# Substitutions in an antibody Fv designed against TusA

The binder covers a surface of the Bacillales sulfurtransferase TusA where a cysteine-bearing loop adjoins helices carrying both hydrophobic and charged side chains. All structures and effects described here are predictions from a model, untested by experiment.

Target sequence: MNIDLQLDAKGLACPMPIVRTKKAIDTLEAGQILEVTVTDKGSLADIPAWANASKNTILSQEVNGEEITFTIQKG

Starting Fv: VH: EVQLVQSGAEVKKPGSSVKVSCKASGGTDDIYAASWVRQAPGQGLEWMGVINRFRGTTNYAQKFQGRVTITADESTSTAYMELSSLRSEDTAVYYCARDSPDEIGKEYWGQGTLVTVSS VL: NFMLTQPHSVSESPGKTVTISCTRSSGSIGSNYVQWYQQRPGSAPTTVIYENNKRPSGVPDRFSGSIDSSSNSASLTISGLKTEDEADYYCQSYDLSTRRYVFGGGTKLTVL

Co-folded model of the target and the binder:
Amino acid sequence: MNIDLQLDAKGLACPMPIVRTKKAIDTLEAGQILEVTVTDKGSLADIPAWANASKNTILSQEVNGEEITFTIQKG
Amino acid sequence: EVQLVQSGAEVKKPGSSVKVSCKASGGTDDIYAASWVRQAPGQGLEWMGVINRFRGTTNYAQKFQGRVTITADESTSTAYMELSSLRSEDTAVYYCARDSPDEIGKEYWGQGTLVTVSS
Amino acid sequence: NFMLTQPHSVSESPGKTVTISCTRSSGSIGSNYVQWYQQRPGSAPTTVIYENNKRPSGVPDRFSGSIDSSSNSASLTISGLKTEDEADYYCQSYDLSTRRYVFGGGTKLTVL
Repeated sequence: MNIDLQLDAKGLACPMPIVRTKKAIDTLEAGQILEVTVTDKGSLADIPAWANASKNTILSQEVNGEEITFTIQKG
Repeated sequence: EVQLVQSGAEVKKPGSSVKVSCKASGGTDDIYAASWVRQAPGQGLEWMGVINRFRGTTNYAQKFQGRVTITADESTSTAYMELSSLRSEDTAVYYCARDSPDEIGKEYWGQGTLVTVSS
Repeated sequence: NFMLTQPHSVSESPGKTVTISCTRSSGSIGSNYVQWYQQRPGSAPTTVIYENNKRPSGVPDRFSGSIDSSSNSASLTISGLKTEDEADYYCQSYDLSTRRYVFGGGTKLTVL
């Protein structure tokens, strides 16, 4: 539950949320946690696919109205 | 930093197609958006479409759906925009643009490619 | 779909302040970030404001951006006008419902 970095990627068009997520998580050390919030529905496919390909772990994914919040642990 | 270099100006006849290239140099970013924007003489900027480099998915402006194809070749760091069934109103400067890998909010734009459609 | 409407032209004297509006026709201006681009004659556009009010490095702090929900608009403000600021300016946002980018029609700034 310790969020090391929060990223507000609301209002960004596909694929900008994944670009910003990669840049943010690259500033973290292994085991640290990024929280990212998006409104682009393409991120529901993009962010999990990116996390799997880059060996980062999705800890949670919550949809609240038009907002989607991912919690991602750096691998 | 990243530089975007586009192919040279072209003169085309109505009904033909054009394929404009946009080569990136100086950067090795694995994930980015590459957009294409055109500008007719004396007119404003008109967004044509984007390709998601990570998954290769595209999204096109409704006006160009069915006539535009945007692709990317990673081995050459080159994006392409092909516009078919050309008409005189397609005469414009065509720009490519992409995010900077180094700074959020910074974008790189190509120099533009003039495409002239005339008989 | 929404449109972004800008005045066709604005003019102001060197040293003064100008504001260029960008009004969204439907849906909230605050739903998606607004970018502003400067385009000098014969050149590609460059970003002067991103994410409503942030400046890329190298853009002078006399350029600022804002959002006004009551008028459903964004604004680009340029203070301390210089002759080099004479250019076309475009606002841009993202239509979440169609997942497409939208440009405003552009504003010609003349510095007299």

Numbering is sequential along each chain. Binder residues are marked heavy or light, and all others belong to the target. Each mutant is built from and compared with the working design, the best so far, which is initially the starting Fv.

## Heavy R55K + heavy I104L + light Y33F

This mutant is disfavored by the calculation. In the working design, heavy R55 forms a salt bridge with target D46, heavy I104 lies against R20, and light Y33 covers G11 and L12. Although each substitution is conservative, the mutant cannot be placed reliably on the target, and no single cause can be identified.

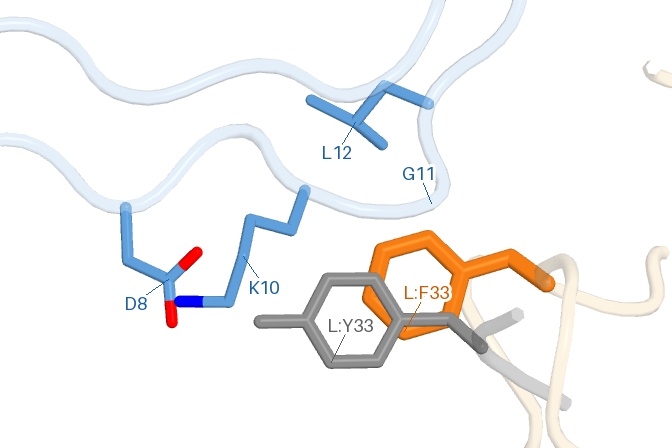
Light Y33F near target K10, G11 and L12, with the old side chain gray, the new one orange and target residues blue. Here and below, any dashes link polar atoms that lie close in one sampled model; the text follows the consensus of the predictions, so the two can differ.

## Heavy D29F + heavy I31L + light Y33F

With these substitutions, the modelled interface deteriorates. Heavy D29 and I31, in CDR-H1, have no stable target contact to lose, and the mutant's binding geometry is uncertain. Light Y33F is shared with the previous mutant, which casts suspicion on removing its hydroxyl without isolating that change.

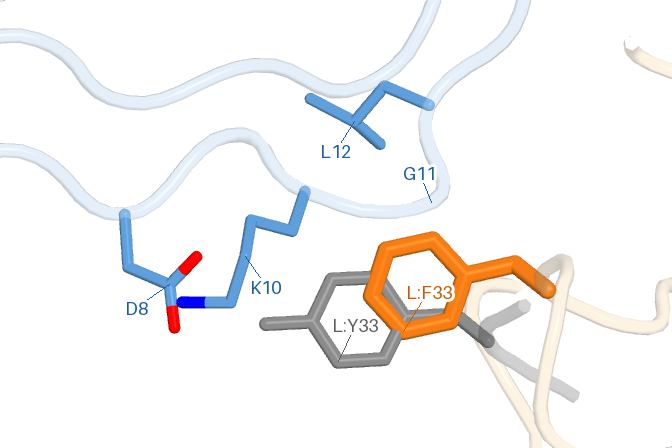
Light Y33F beside target D8, K10, G11 and L12.

## Heavy D99N

Heavy D99N leaves the prediction essentially unchanged and is not retained. The CDR-H3 aspartate only grazes target M16 and V19, whereas the similarly sized asparagine rests on P15. A negative charge appears dispensable beside this nonpolar patch.

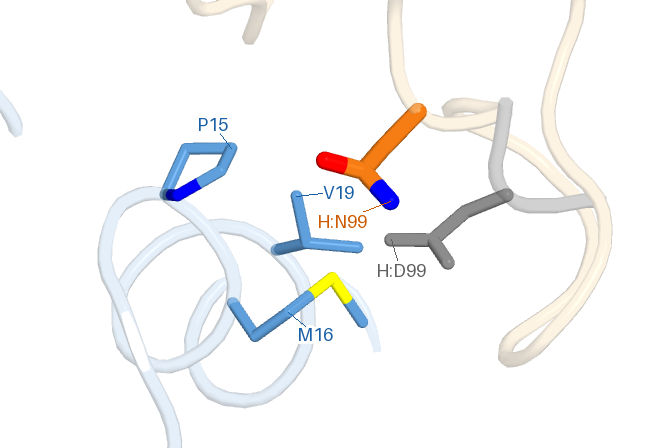
Heavy D99N with target P15, M16 and V19.

## Heavy F54T + heavy D99G + light Y94F

By the model, this combination is less likely to bind. It removes the heavy F54 ring from target A49 and W50, deletes the heavy D99 side chain, and strips the hydroxyl from light Y94, which hydrogen-bonds to D40. Any of these could matter, and no dependable structure emerges to distinguish them.

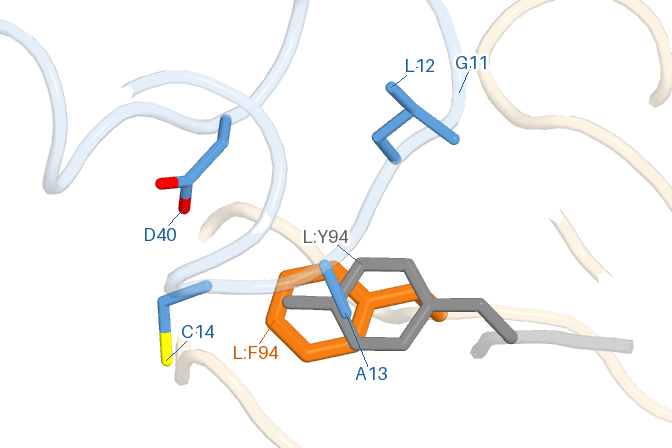
Light Y94F near target A13, C14 and D40.

## Heavy E103W + light E51W + light L96Y

The calculation disfavors these aromatic substitutions. Beforehand, heavy E103 brushes target K23, light E51 pairs with R20, and light L96 sits against T39 and D40. The new contacts are unresolved, but loss of the salt bridge and added bulk are both plausible costs.

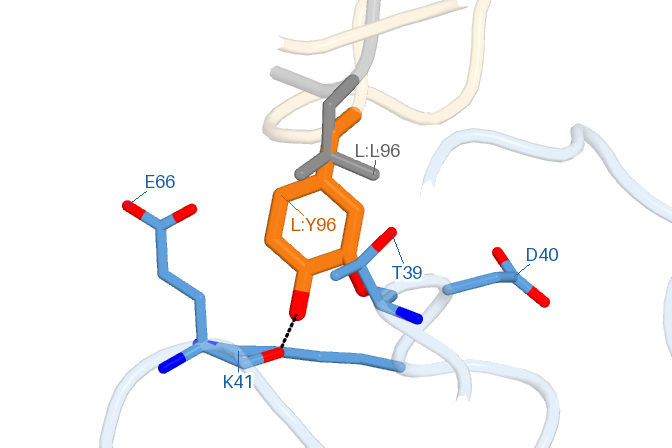
Light L96Y with target T39, D40, K41 and E66.

## Light Y33H

The calculation is indifferent to light Y33H, so tyrosine stays. In CDR-L1, histidine preserves the packing against target G11 and L12 and adds a hydrogen bond to the K10 backbone, along with a main-chain bond to G11. These bonds may merely repay the cost of displacing water.

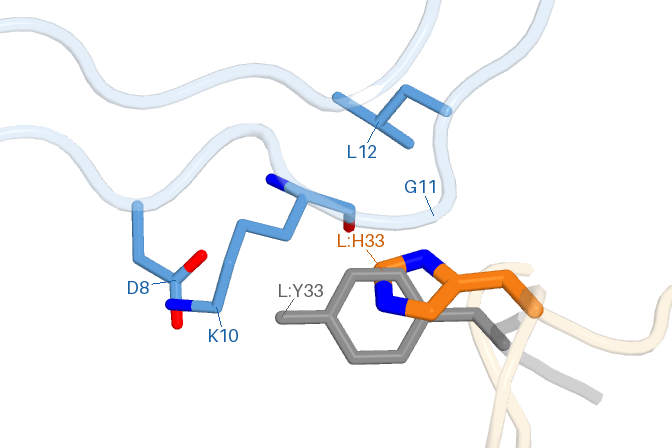
Light Y33H beside target K10, G11 and L12.

## Heavy Y32L

Heavy Y32L makes no appreciable difference to the prediction and is set aside. The CDR-H1 tyrosine skims target P15 and V19, while leucine settles against V19. That hydrophobic pairing is chemically reasonable but brings no net gain here.

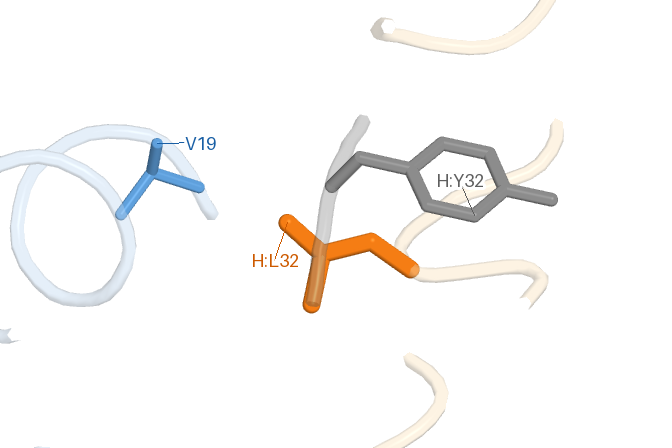
Heavy Y32L next to target V19.

## Light Y94R

The modelled interface deteriorates with light Y94R. The CDR-L3 tyrosine both contacts target A13 and hydrogen-bonds to D40. Arginine could in principle pair with that aspartate, yet the mutant has no well-defined placement, suggesting that a rigid ring with a polar tip suits the site better than a flexible cation.

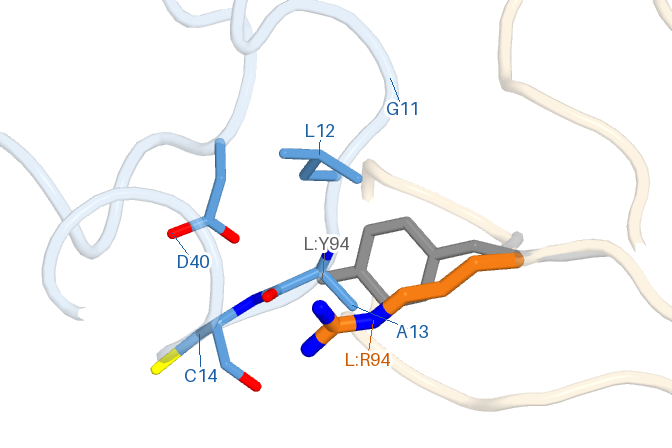
Light Y94R, overlaid on the working design's pose, near target A13, C14 and D40.

## Heavy D99G

On its own, heavy D99G is disfavored by the calculation. The aspartate's marginal contacts with target M16 and V19 do not explain this, and the mutant's contacts are uncertain. Since asparagine is tolerated, glycine may act by making CDR-H3 too flexible.

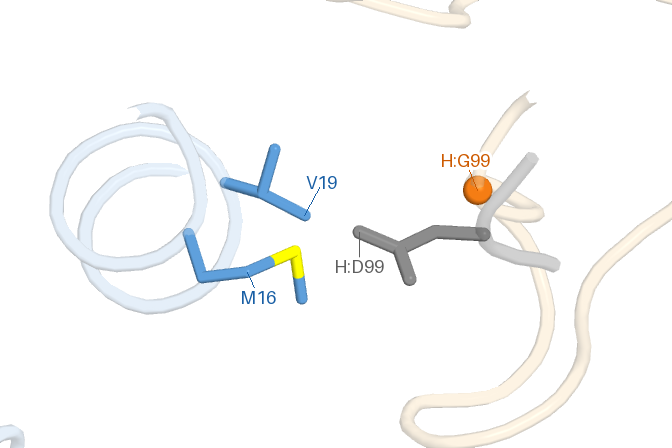
Heavy D99G beside target M16 and V19.

## Heavy I104K + light Y33N + light Y101M

This mutant is less likely to bind, according to the model. Lysine introduces a positive charge where heavy I104 meets target R20, while the light chain loses rings that cover G11, L12 and A13. Repulsion and reduced packing are possible causes, though no trustworthy complex is available to show either.

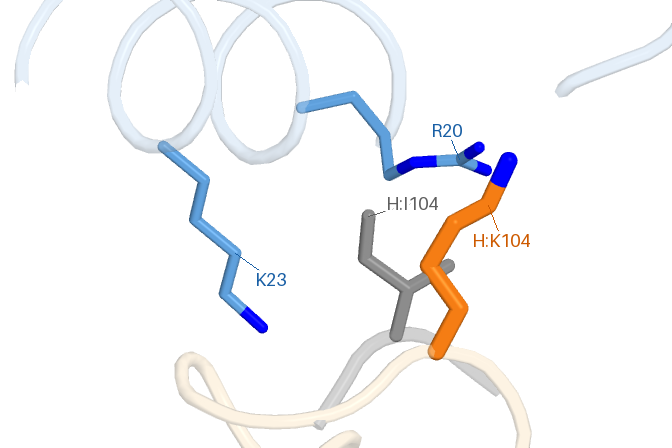
Heavy I104K, overlaid on the working design's pose, with target R20 and K23.

## Heavy N52L

Heavy N52L is strongly favored by the calculation, and the mutant becomes the working design. In CDR-H2, asparagine hydrogen-bonds to target D46, whereas leucine packs against C14 and P15. Covering these nonpolar side chains is probably worth more than a hydrogen bond that water can also supply.

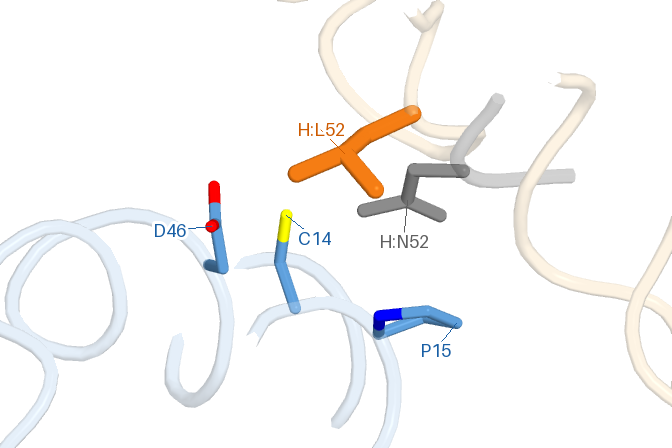
Heavy N52L with target C14, P15 and D46.

## Heavy V50M + heavy T57K + light Y94R

Here the modelled interface deteriorates sharply. Heavy M50 reaches target C14, where valine made no lasting contact, while heavy K57 finds no steady partner although threonine grazed D46. Light R94 still touches A13 but lacks the hydrogen bond to D40, and light Y101 loses its packing against A13. Light Y94R, already unfavorable alone, probably contributes, but the others may too.

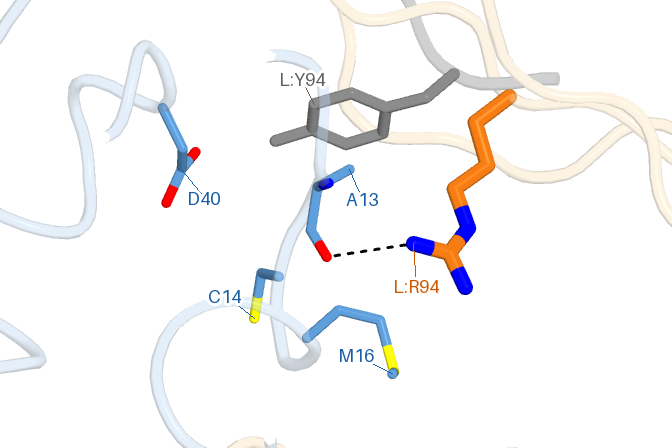
Light Y94R among target A13, C14, M16 and D40.

## Light Y33H in the heavy L52 background

Light Y33H is again neutral in the calculation and is not adopted. Histidine keeps the contacts with target G11 and L12 and adds a main-chain hydrogen bond to G11. Elsewhere, heavy I104 loses contact with M16, so gain and loss may cancel.

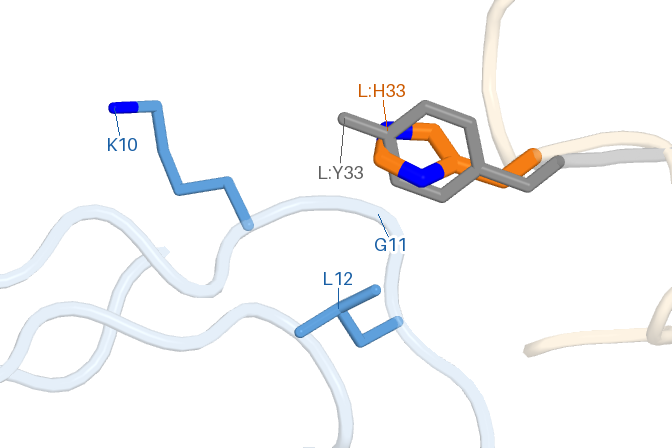
Light Y33H with target K10, G11 and L12.

## Heavy Y32V + light S31N + light E51W

The model makes this mutant far less likely to bind. In the working design, heavy Y32 now lies across target I18, V19 and K22, light S31 skims G11, and light E51 contacts L12 while pairing with R20. The mutant has no reliable bound arrangement. Valine may be too short for the helix patch, and tryptophan cannot form the salt bridge, but neither effect is isolated.

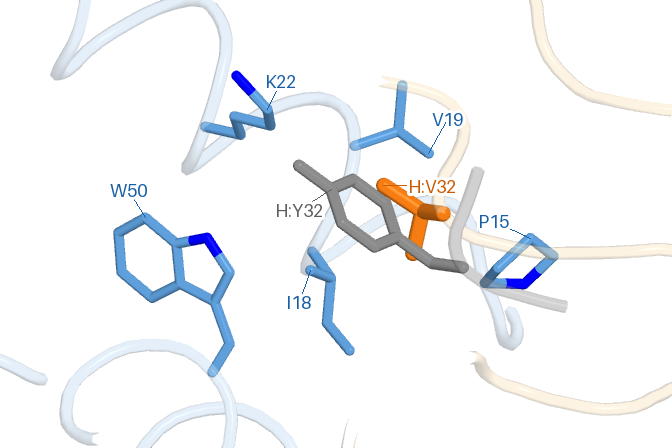
Heavy Y32V near target I18, V19, K22 and W50.

## Heavy Y32L + light Y33H + light Y101W

The modelled interface improves greatly, and all three substitutions enter the working design. Heavy L32 keeps the tyrosine's contacts with target I18, V19 and K22. Light H33 still covers G11 and L12 and adds hydrogen bonds to the K10 and G11 backbone. Light W101 retains its predecessor's hydrogen bond to the C14 backbone but packs against P15 instead of A13.

Other contacts shift as well. Heavy V50 meets P15, heavy R55 bonds to the A45 backbone, and the heavy S100 backbone bonds to K23. Heavy F54 leaves A53, light E51 leaves L12, and light Y94 loses its bond to D40. Heavy Y32L and light Y33H were each neutral earlier, so the gain could reflect light Y101W, cooperation among the substitutions, or the changed background.

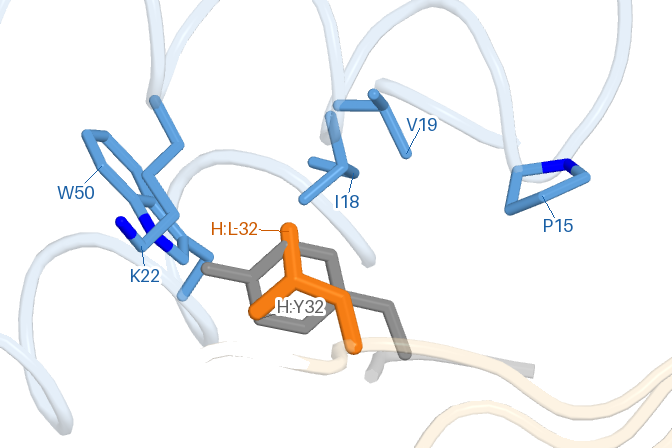
Heavy Y32L near target I18, V19, K22 and W50.

## Heavy L32Y

The reversion heavy L32Y is strongly disfavored by the calculation, so leucine stays. Tyrosine keeps the contacts with target I18, V19 and K22 and adds W50, while heavy F54 regains A53. However, the hydrogen bonds from heavy R55 to A45 and from the heavy P101 backbone to K23 disappear, as does heavy I104 packing against M16. The larger ring may prevent neighboring loops from seating properly. Leucine's advantage evidently depends on context, since the two residues are about equivalent in the starting Fv.

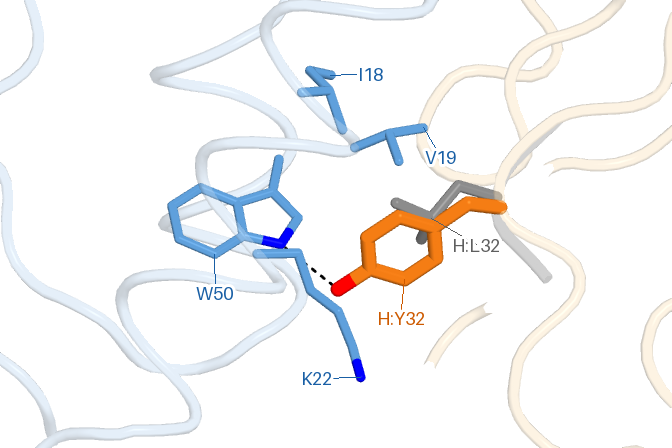
Heavy L32Y with target I18, V19, K22 and W50.

## Final design and interface preferences

The best design carries heavy Y32L + heavy N52L + light Y33H + light Y101W and is, by the model, far more likely to bind than the starting Fv.

Final Fv: VH: EVQLVQSGAEVKKPGSSVKVSCKASGGTDDILAASWVRQAPGQGLEWMGVILRFRGTTNYAQKFQGRVTITADESTSTAYMELSSLRSEDTAVYYCARDSPDEIGKEYWGQGTLVTVSS VL: NFMLTQPHSVSESPGKTVTISCTRSSGSIGSNHVQWYQQRPGSAPTTVIYENNKRPSGVPDRFSGSIDSSSNSASLTISGLKTEDEADYYCQSYDLSTRRWVFGGGTKLTVL

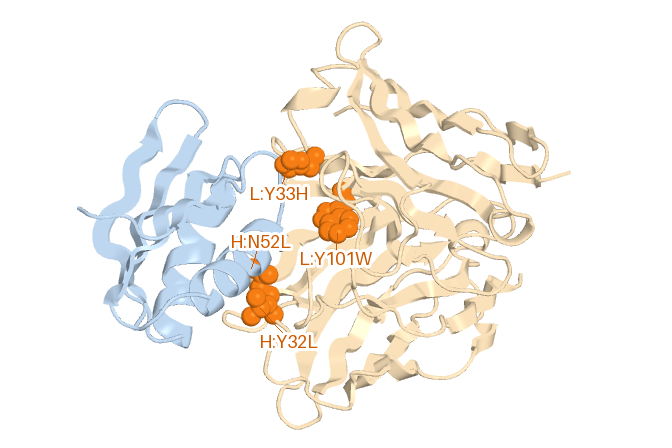
The final complex, with the target pale blue, the binder pale orange and side chains that differ from the start as orange spheres.

The predictions favor hydrophobic cover over target C14, P15, I18 and V19. The clearest evidence supports leucine at heavy 52 and, in the final background, at heavy 32. Light W101 also covers P15, although its contribution is not isolated, and heavy F54 extends the packing to A49 and W50. Either tyrosine or histidine at light 33 suits G11 and L12, and tyrosine is preferred to arginine at light 94, beside A13.

Around this center, the modelled complex matches charges: heavy D30 with target K22, heavy R55 with D46, light E51 with R20, and light R99 with D40 and D46. The predictions argue against glycine at heavy 99 and against a return to tyrosine at heavy 32, despite its added contacts. Less certainly, because the evidence comes only from combined substitutions, they discourage phenylalanine at light 33, tryptophan at light 51 and lysine at heavy 104, next to target R20.